The target is the transcription regulator PadR N-terminal domain-containing protein.

Target sequence: MVAPDEPRSGISQLRRGVLQFCVLAQLRDREKYAYELVRELCDAHGLVTSEGTIYPLLSRLRKDEWVSSFLRESEVGPARRYYTLTSAGRQALEKFTSDWAQFRTAVDKLLDNEEDHR

Starting nanobody (VHH), numbered sequentially along the chain: EVQLVESGGGVVQPGRSLRLSCAASGFTISMYNMHWVRQAPGKGLEWIGNIEVEGDTSYNPSLKSLVTISRDDSTNTLYLQMNSLRAEDTAIYYCAKIEHISGYVVTPGPNDYWGKGTLVTVSS

This is the structural model for those sequences.
Amino acid sequence: MVAPDEPRSGISQLRRGVLQFCVLAQLRDREKYAYELVRELCDAHGLVTSEGTIYPLLSRLRKDEWVSSFLRESEVGPARRYYTLTSAGRQALEKFTSDWAQFRTAVDKLLDNEEDHR
Amino acid sequence: EVQLVESGGGVVQPGRSLRLSCAASGFTISMYNMHWVRQAPGKGLEWIGNIEVEGDTSYNPSLKSLVTISRDDSTNTLYLQMNSLRAEDTAIYYCAKIEHISGYVVTPGPNDYWGKGTLVTVSS
């Protein structure tokens, strides 16, 4: 295996690391099924391009007990699996939100091209 | 490129069983919600059922005890098992990758992909 220059690797890895918390954020106010999450993260934010990205994240979040799920039966359509934020998931989201603010500020400062401070 | 190729159709006597296959290429079927849909002669599309990524299956209530959907991830193949076939089951059967359906109605979407279909004729 070669550990060479992967020009897109840094952003892709960062996106993958942040995306699970974006999923938690979209569950903050109510339960949702996977299609809703895909559309919200794709249409509004450009973070997800397909279902193939969201389902592995949901599986991991369920294993970590940050989300739970239930099957909602319907008289007028097929049953759907809904995901909801747990207490632990809400705490993880709050922690990440704080950590991200600090991280973002630090990275932005380093990437800032202000000549007077360099 | 995405491809869905249905097979296993043909002429079958009433009361018999039939299993249809849908070989997928260009994507991994276990990462998407997969559906079976049929169209009888002169009729509109009728949703049969689906299998979601996490393995949950759902069926049209009119067909629930007569059909079973499964998939084989190692061969990237979707299956439709049909039992106790009746003359009204004569139709073209489609395998489809569909993002969303509303009620039991197939709702067209930009990322949907359909196979060409396989004809099943139930005839004595």

All structures here are predictions, and each effect on binding is computed from the modelled interface rather than measured.

## Round 1: N33D

N33D, in CDR1, scores far below the starting design. The binder's Asn33 only grazes target Tyr55, and with aspartate there the model cannot settle on a binding pose. The two side chains are nearly the same size, so the likely problem is a negative charge that has to shed water beside an aromatic ring.

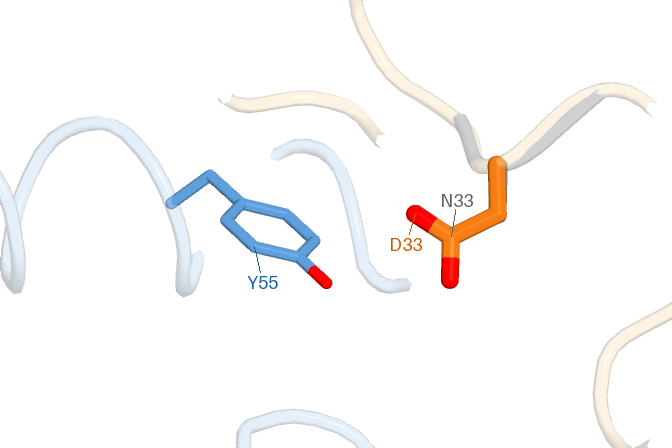
N33D near target Tyr55, laid onto the earlier design's pose, with the old side chain gray, the new one orange and target residues blue. Dashes in these pictures mark polar contacts in a single prediction; some don't hold up in repeat predictions, and the text doesn't count them.

## Round 2: D56N

The CDR2 mutation D56N is predicted to impair binding relative to the start. Binder Asp56 rests against target Leu71 and forms a salt bridge with target Arg81. Asparagine keeps the shape but drops the charge, and the variant has no reliable pose, which suggests that the charge pairing matters.

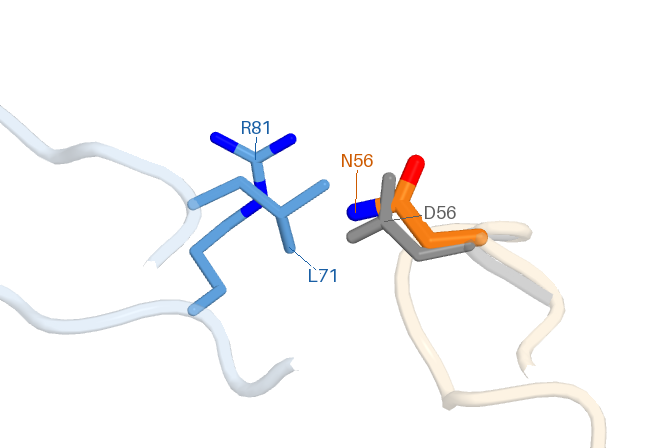
D56N superimposed on the earlier pose, beside target Leu71 and Arg81.

## Round 3: E99N and G103K

With E99N and G103K together in CDR3, predicted affinity is much lower than at the start. Binder Glu99 lies against target Tyr35 and Glu51, while binder Gly103 brushes the target loop from Val76 to Pro78. Removing the acid next to Glu51 should ease repulsion, yet no dependable complex emerges. Asparagine may pack poorly, or lysine may crowd the loop; the pair does not separate these possibilities.

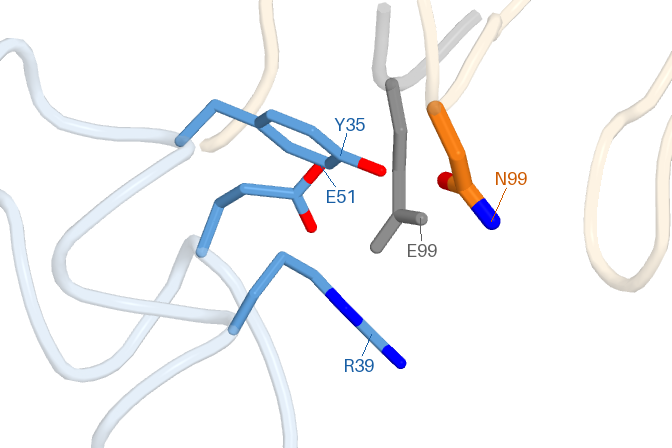
E99N overlaid on the earlier pose, with target Tyr35, Arg39 and Glu51.

## Round 4: E54L

E54L, in CDR2, makes the starting nanobody far less likely to bind, by the model. Binder Glu54 forms salt bridges with target Arg62 and Arg81 and a hydrogen bond to target Tyr83. A leucine side chain can make none of these, and the variant's placement is uncertain. This polar patch seems a poor home for pure hydrocarbon.

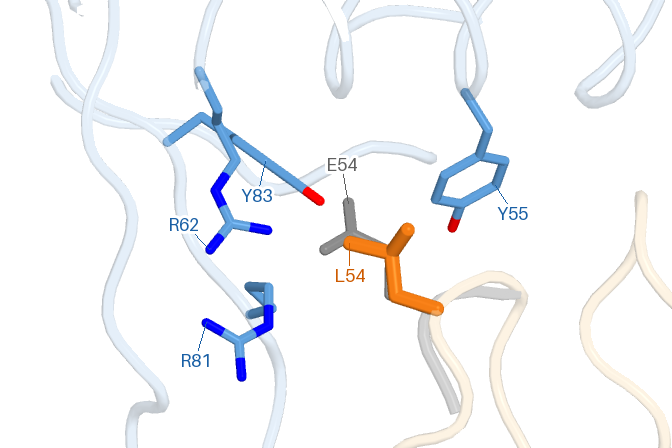
E54L placed on the earlier pose, among target Tyr55, Arg62, Arg81 and Tyr83.

## Round 5: E99L

With E99L, the modelled interface improves over the start. Binder Glu99 packs against target Tyr35 and Glu51, bringing two negative charges close together. Leu99 keeps the Glu51 contact without the repulsion, and it meets target Tyr55 through both packing and a backbone hydrogen bond. Over in CDR2, binder Glu52 also comes to rest on target Arg81. Relief of the charge conflict and better packing probably both contribute, and E99L is carried forward.

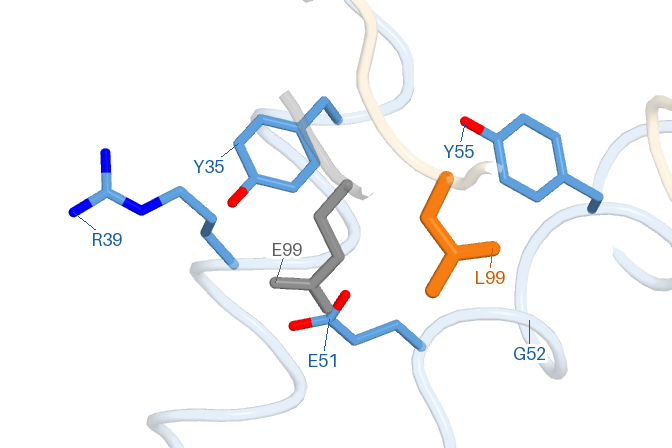
E99L with target Tyr35, Arg39, Glu51, Gly52 and Tyr55.

## Round 6: L99V

L99V scores far below the best design so far. Binder Leu99 spans target Glu51 and Tyr55, whereas the valine variant cannot be placed with confidence. Valine is shorter and branches right next to the backbone, so it may fail to reach both partners. Hydrophobicity alone is apparently not enough.

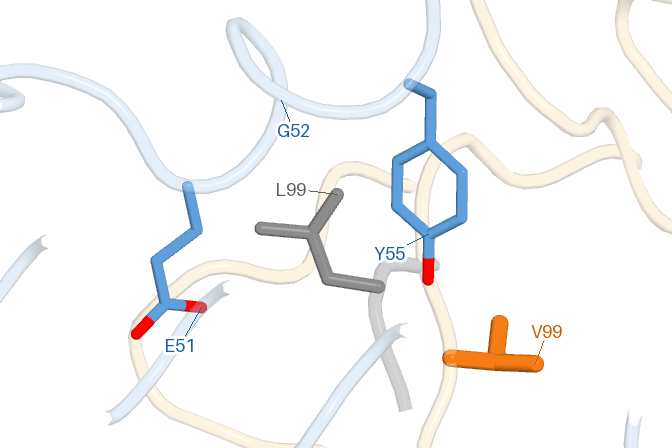
L99V laid onto the earlier pose, near target Glu51, Gly52 and Tyr55.

## Round 7: L99K

At the same position, L99K is predicted to impair binding severely. Lysine could in principle pair with target Glu51, but leucine's packing on that residue and target Tyr55 gives way to a complex with no clear arrangement. A plausible reading is that this spot prefers a neutral side chain of the proper shape to a charge of either sign.

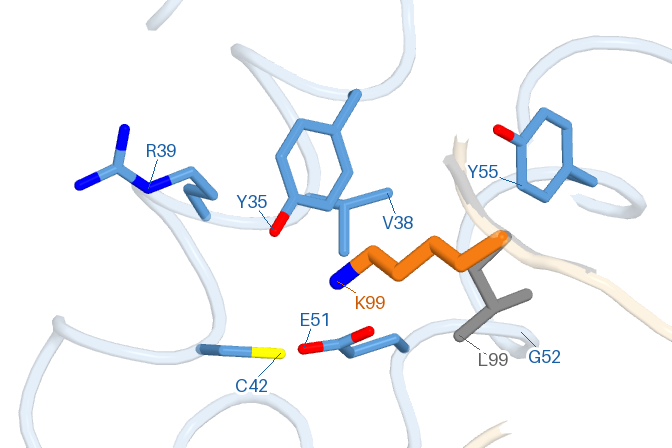
L99K superimposed on the earlier pose, with target residues including Tyr35, Val38, Arg39, Glu51 and Tyr55.

## Round 8: I101F

I101F, in CDR3, leaves predicted affinity far lower than that of the best design so far. Binder Ile101 sits against target Pro78. Aromatic rings often pack well on proline, but here the model finds no convincing pose, perhaps because the larger, rigid ring does not fit the available space.

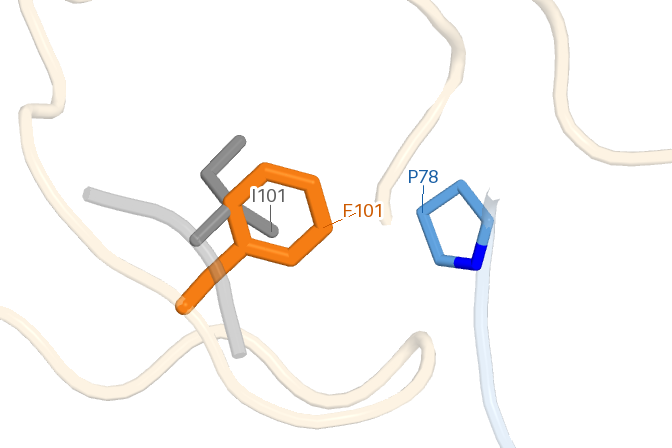
I101F beside target Pro78.

## Round 9: D56M

After D56M, the modelled interface deteriorates sharply. In the best design so far, binder Asp56 holds a salt bridge to target Arg81. Methionine cannot replace that, and its variant has no trustworthy pose. Two very different neutral residues have now lost ground here, which strengthens the case for a negative charge.

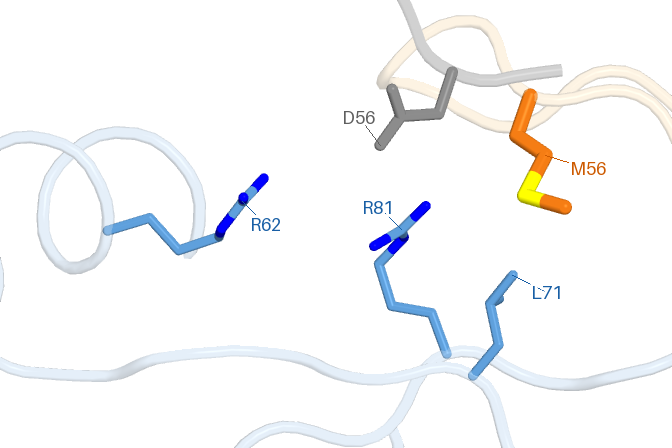
D56M with target Arg62, Leu71 and Arg81.

## Round 10: E52W

E52W, in CDR2, is predicted to improve binding over the best design so far. Binder Glu52 touches target Arg81 and forms a salt bridge with it. Trp52 gives up the bridge but spreads across target Leu71, Ala79, Arg80 and Arg81.

Meanwhile, binder Glu54 picks up packing and a salt bridge with Arg81, binder Tyr32 gains contact with target Pro56, and binder Tyr104 loses contact with target Val76. The broad ring probably pays off because neighboring acids can still balance the arginine. Trp52 is kept alongside Leu99.

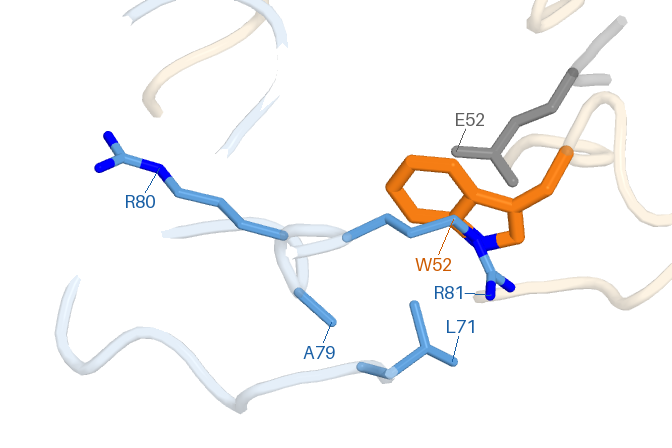
E52W against target Leu71, Ala79, Arg80 and Arg81.

## Round 11: H100M and Y104Q

The CDR3 pair H100M and Y104Q scores far below the best design so far. Binder His100 leans on target Tyr35, and binder Tyr104 covers target Gly77 and Pro78 while hydrogen bonding to the Gly77 backbone. With both rings replaced by flexible chains, the pose becomes uncertain. Losing flat packing surfaces is a likely cause, though neither mutation can be blamed alone.

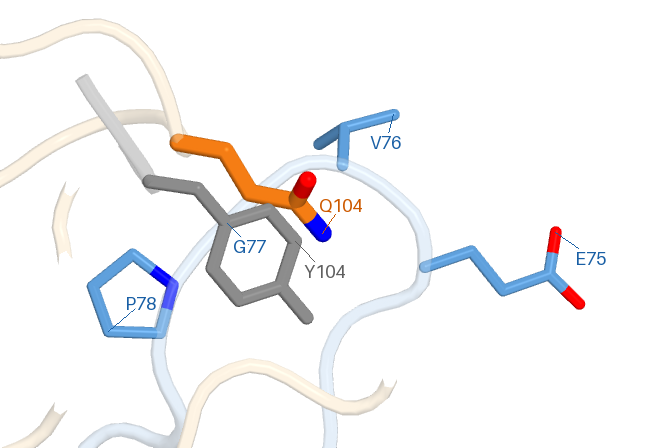
Y104Q by target Glu75, Val76, Gly77 and Pro78.

## Round 12: I101Q

For I101Q, predicted affinity is lower than for the best design so far. Binder Gln101 contacts target Pro78 just as isoleucine does, so the contacts do not explain the drop. Taken with the phenylalanine result, it hints at a preference for a compact, nonpolar side chain.

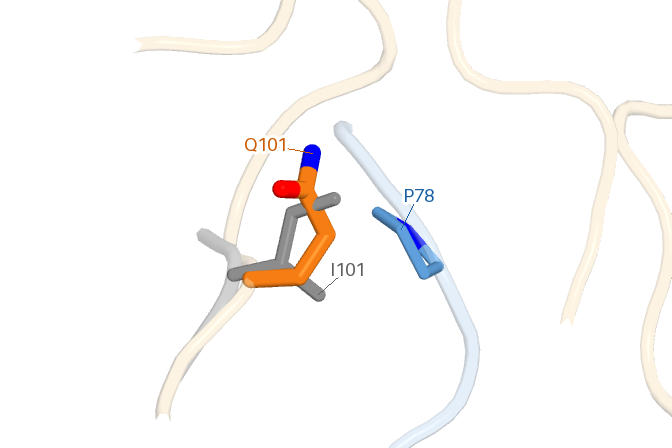
I101Q next to target Pro78.

## Round 13: W52E and Y104P

Combining W52E with Y104P gives a nanobody that is much less likely to bind, by the model, than the best design so far. It removes the binder's tryptophan from target Leu71 and Ala79 through Arg81, and its tyrosine from target Gly77 and Pro78. No well-defined complex remains. Two packing surfaces go at once, and proline may also distort CDR3, so each mutation's share is unclear.

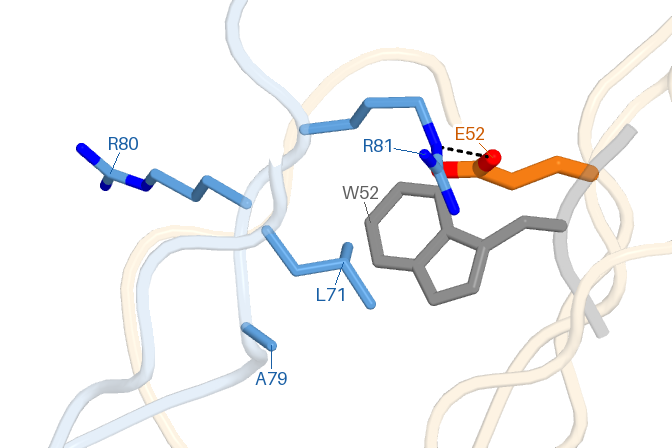
W52E with target Leu71, Ala79, Arg80 and Arg81.

## Round 14: N33L and Y104F

Together, N33L and Y104F score above the best design so far. Binder Leu33 packs against target Tyr55, as Asn33 does by this stage, but offers a nonpolar surface. Binder Phe104 gives up the hydrogen bond to target Gly77 and lies along target Val76, Gly77 and Pro78.

Elsewhere, binder Val53 gains contact with target Tyr55, binder Leu99 loses its backbone hydrogen bond to that residue, and binder Trp52 leaves target Ala79. Hydrophobic packing seems to outweigh the lost bonds. The credit belongs to the pair, and both mutations stay.

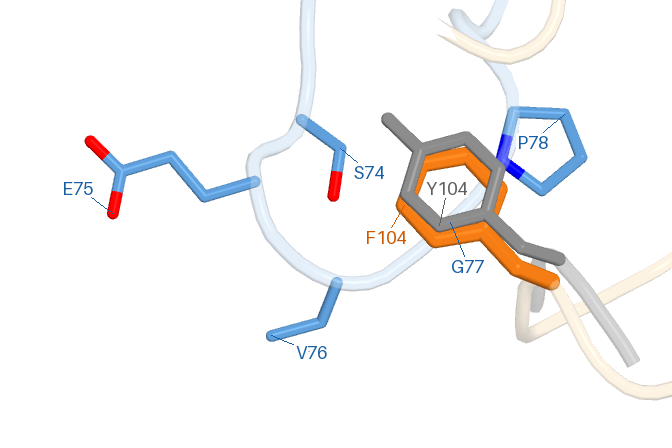
Y104F along the target loop from Ser74 to Pro78.

## Round 15: V53P and E54Y

With V53P and E54Y in CDR2, predicted affinity is higher than for the best design so far. Binder Pro53 retains valine's contact with target Tyr55. Binder Tyr54 gives up glutamate's salt bridges to target Arg62 and Arg81 but still lies against both, adding contact with target Ser59 and a hydrogen bond to target Tyr83. Binder Trp52 loses touch with target Arg80.

Unlike the leucine in round 4, tyrosine offers an aromatic face for arginines and a polar tip, which may be why it suits this patch. Proline may also stiffen the loop. Neither is tested alone, and both are carried forward.

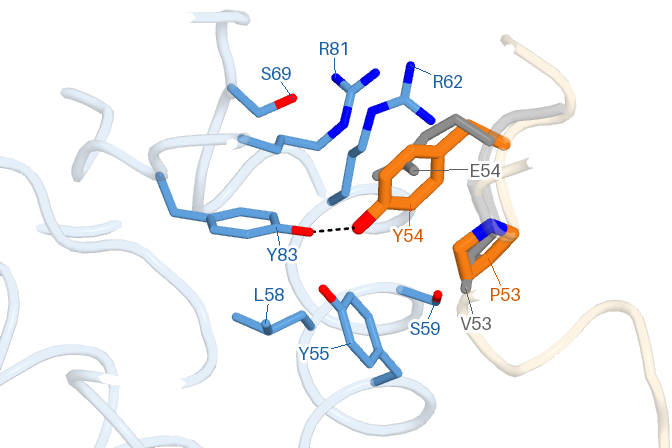
V53P and E54Y among target residues including Tyr55, Ser59, Arg62, Arg81 and Tyr83.

## Round 16: K97N and H100F

K97N and H100F, both in CDR3, leave predicted binding essentially unchanged. Binder position 97 has no consistent target contact as either lysine or asparagine. Binder Phe100 keeps histidine's contacts with target Tyr33 and Tyr35 and also reaches target Arg80, but the pair brings no net gain. The best design so far keeps Lys97 and His100.

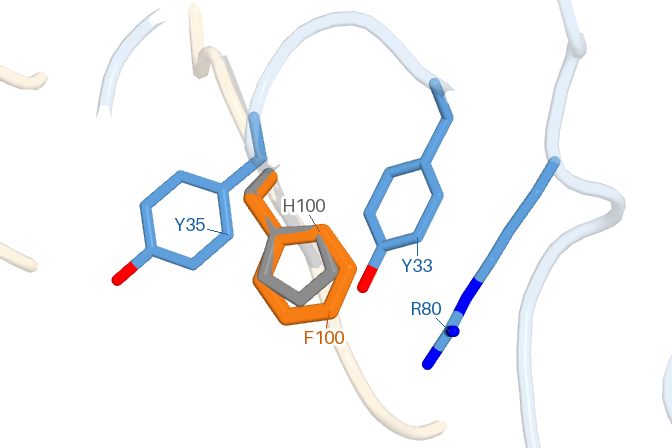
H100F with target Tyr33, Tyr35 and Arg80.

## Round 17: W52E

On its own, W52E scores below the best design so far. Binder Glu52 restores a salt bridge to target Arg81 but lacks tryptophan's contact with target Leu71. Binder Tyr54 also loses its hydrogen bond to target Tyr83, and binder Phe104 comes away from target Pro78. As in round 10, broad packing appears more valuable here than another charge pair.

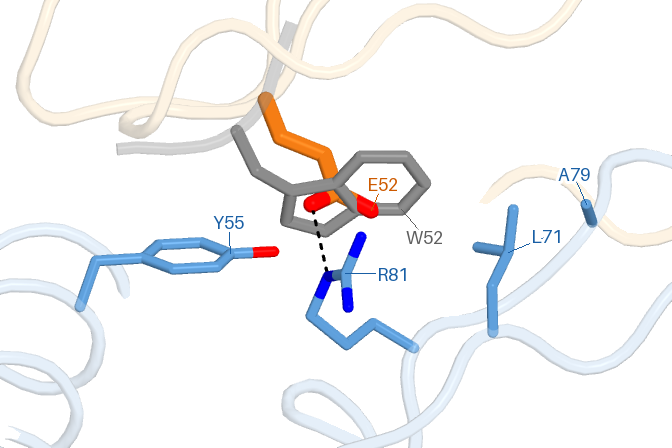
W52E near target Tyr55, Leu71, Ala79 and Arg81.

## Round 18: L33I and W52F

When L33I and W52F enter the best design so far, the modelled interface deteriorates. The direct partners are unchanged: binder Ile33 meets target Tyr55, and binder Phe52 meets target Leu71 and Arg81. However, binder Tyr54 loses both its packing on Arg81 and its hydrogen bond to target Tyr83. One or both of these conservative swaps may shift how CDR2 sits, and neither is kept.

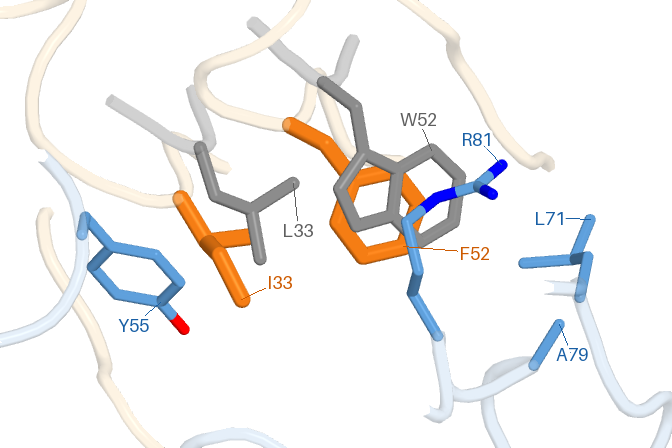
L33I and W52F with target Tyr55, Leu71, Ala79 and Arg81.

## What the predictions favor

The best design overall comes from round 15 and carries N33L, E52W, V53P, E54Y, E99L and Y104F. It scores far above the start, and its interface is predicted with confidence.

Final sequence: EVQLVESGGGVVQPGRSLRLSCAASGFTISMYLMHWVRQAPGKGLEWIGNIWPYGDTSYNPSLKSLVTISRDDSTNTLYLQMNSLRAEDTAIYYCAKILHISGFVVTPGPNDYWGKGTLVTVSS

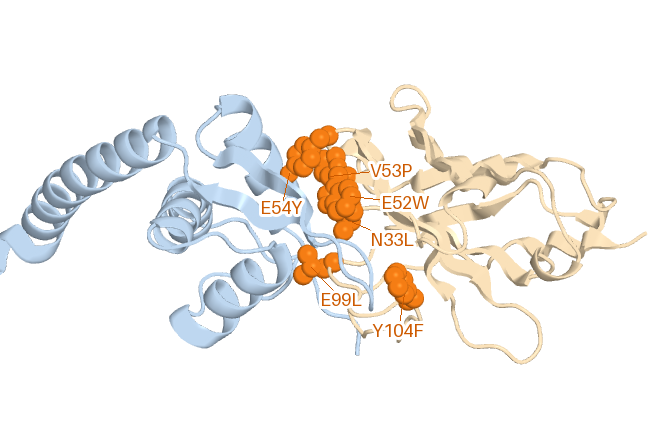
The whole final complex, with the target pale blue, the binder pale orange and side chains that differ from the start as orange spheres.

On the target's helical face, the predictions favor well-fitted nonpolar side chains. Binder Leu33, Pro53 and Leu99 gather around target Tyr55, with Leu99 also reaching target Tyr35, Val38 and Glu51. Binder Met31 and Tyr32 cover target Pro56, and a ring at binder position 100 lies against target Tyr33 and Tyr35.

Around target Arg81, they favor aromatics backed by an acid: the binder's Trp52 for broad packing, Tyr54 for arginine contacts and a hydrogen bond, and Asp56 for the salt bridge. The target loop around Pro78 is best matched by hydrophobic cover from binder Ile101, Phe104 and framework Trp47.

The changes to avoid in the binder, by the model, are an acid at 33, a charge or a short side chain at 99, leucine at 54, a neutral residue at 56, and a bulkier or polar residue at 101. Replacing Trp52 also lowers predicted affinity, as do both paired mutations that remove the aromatic ring at 104.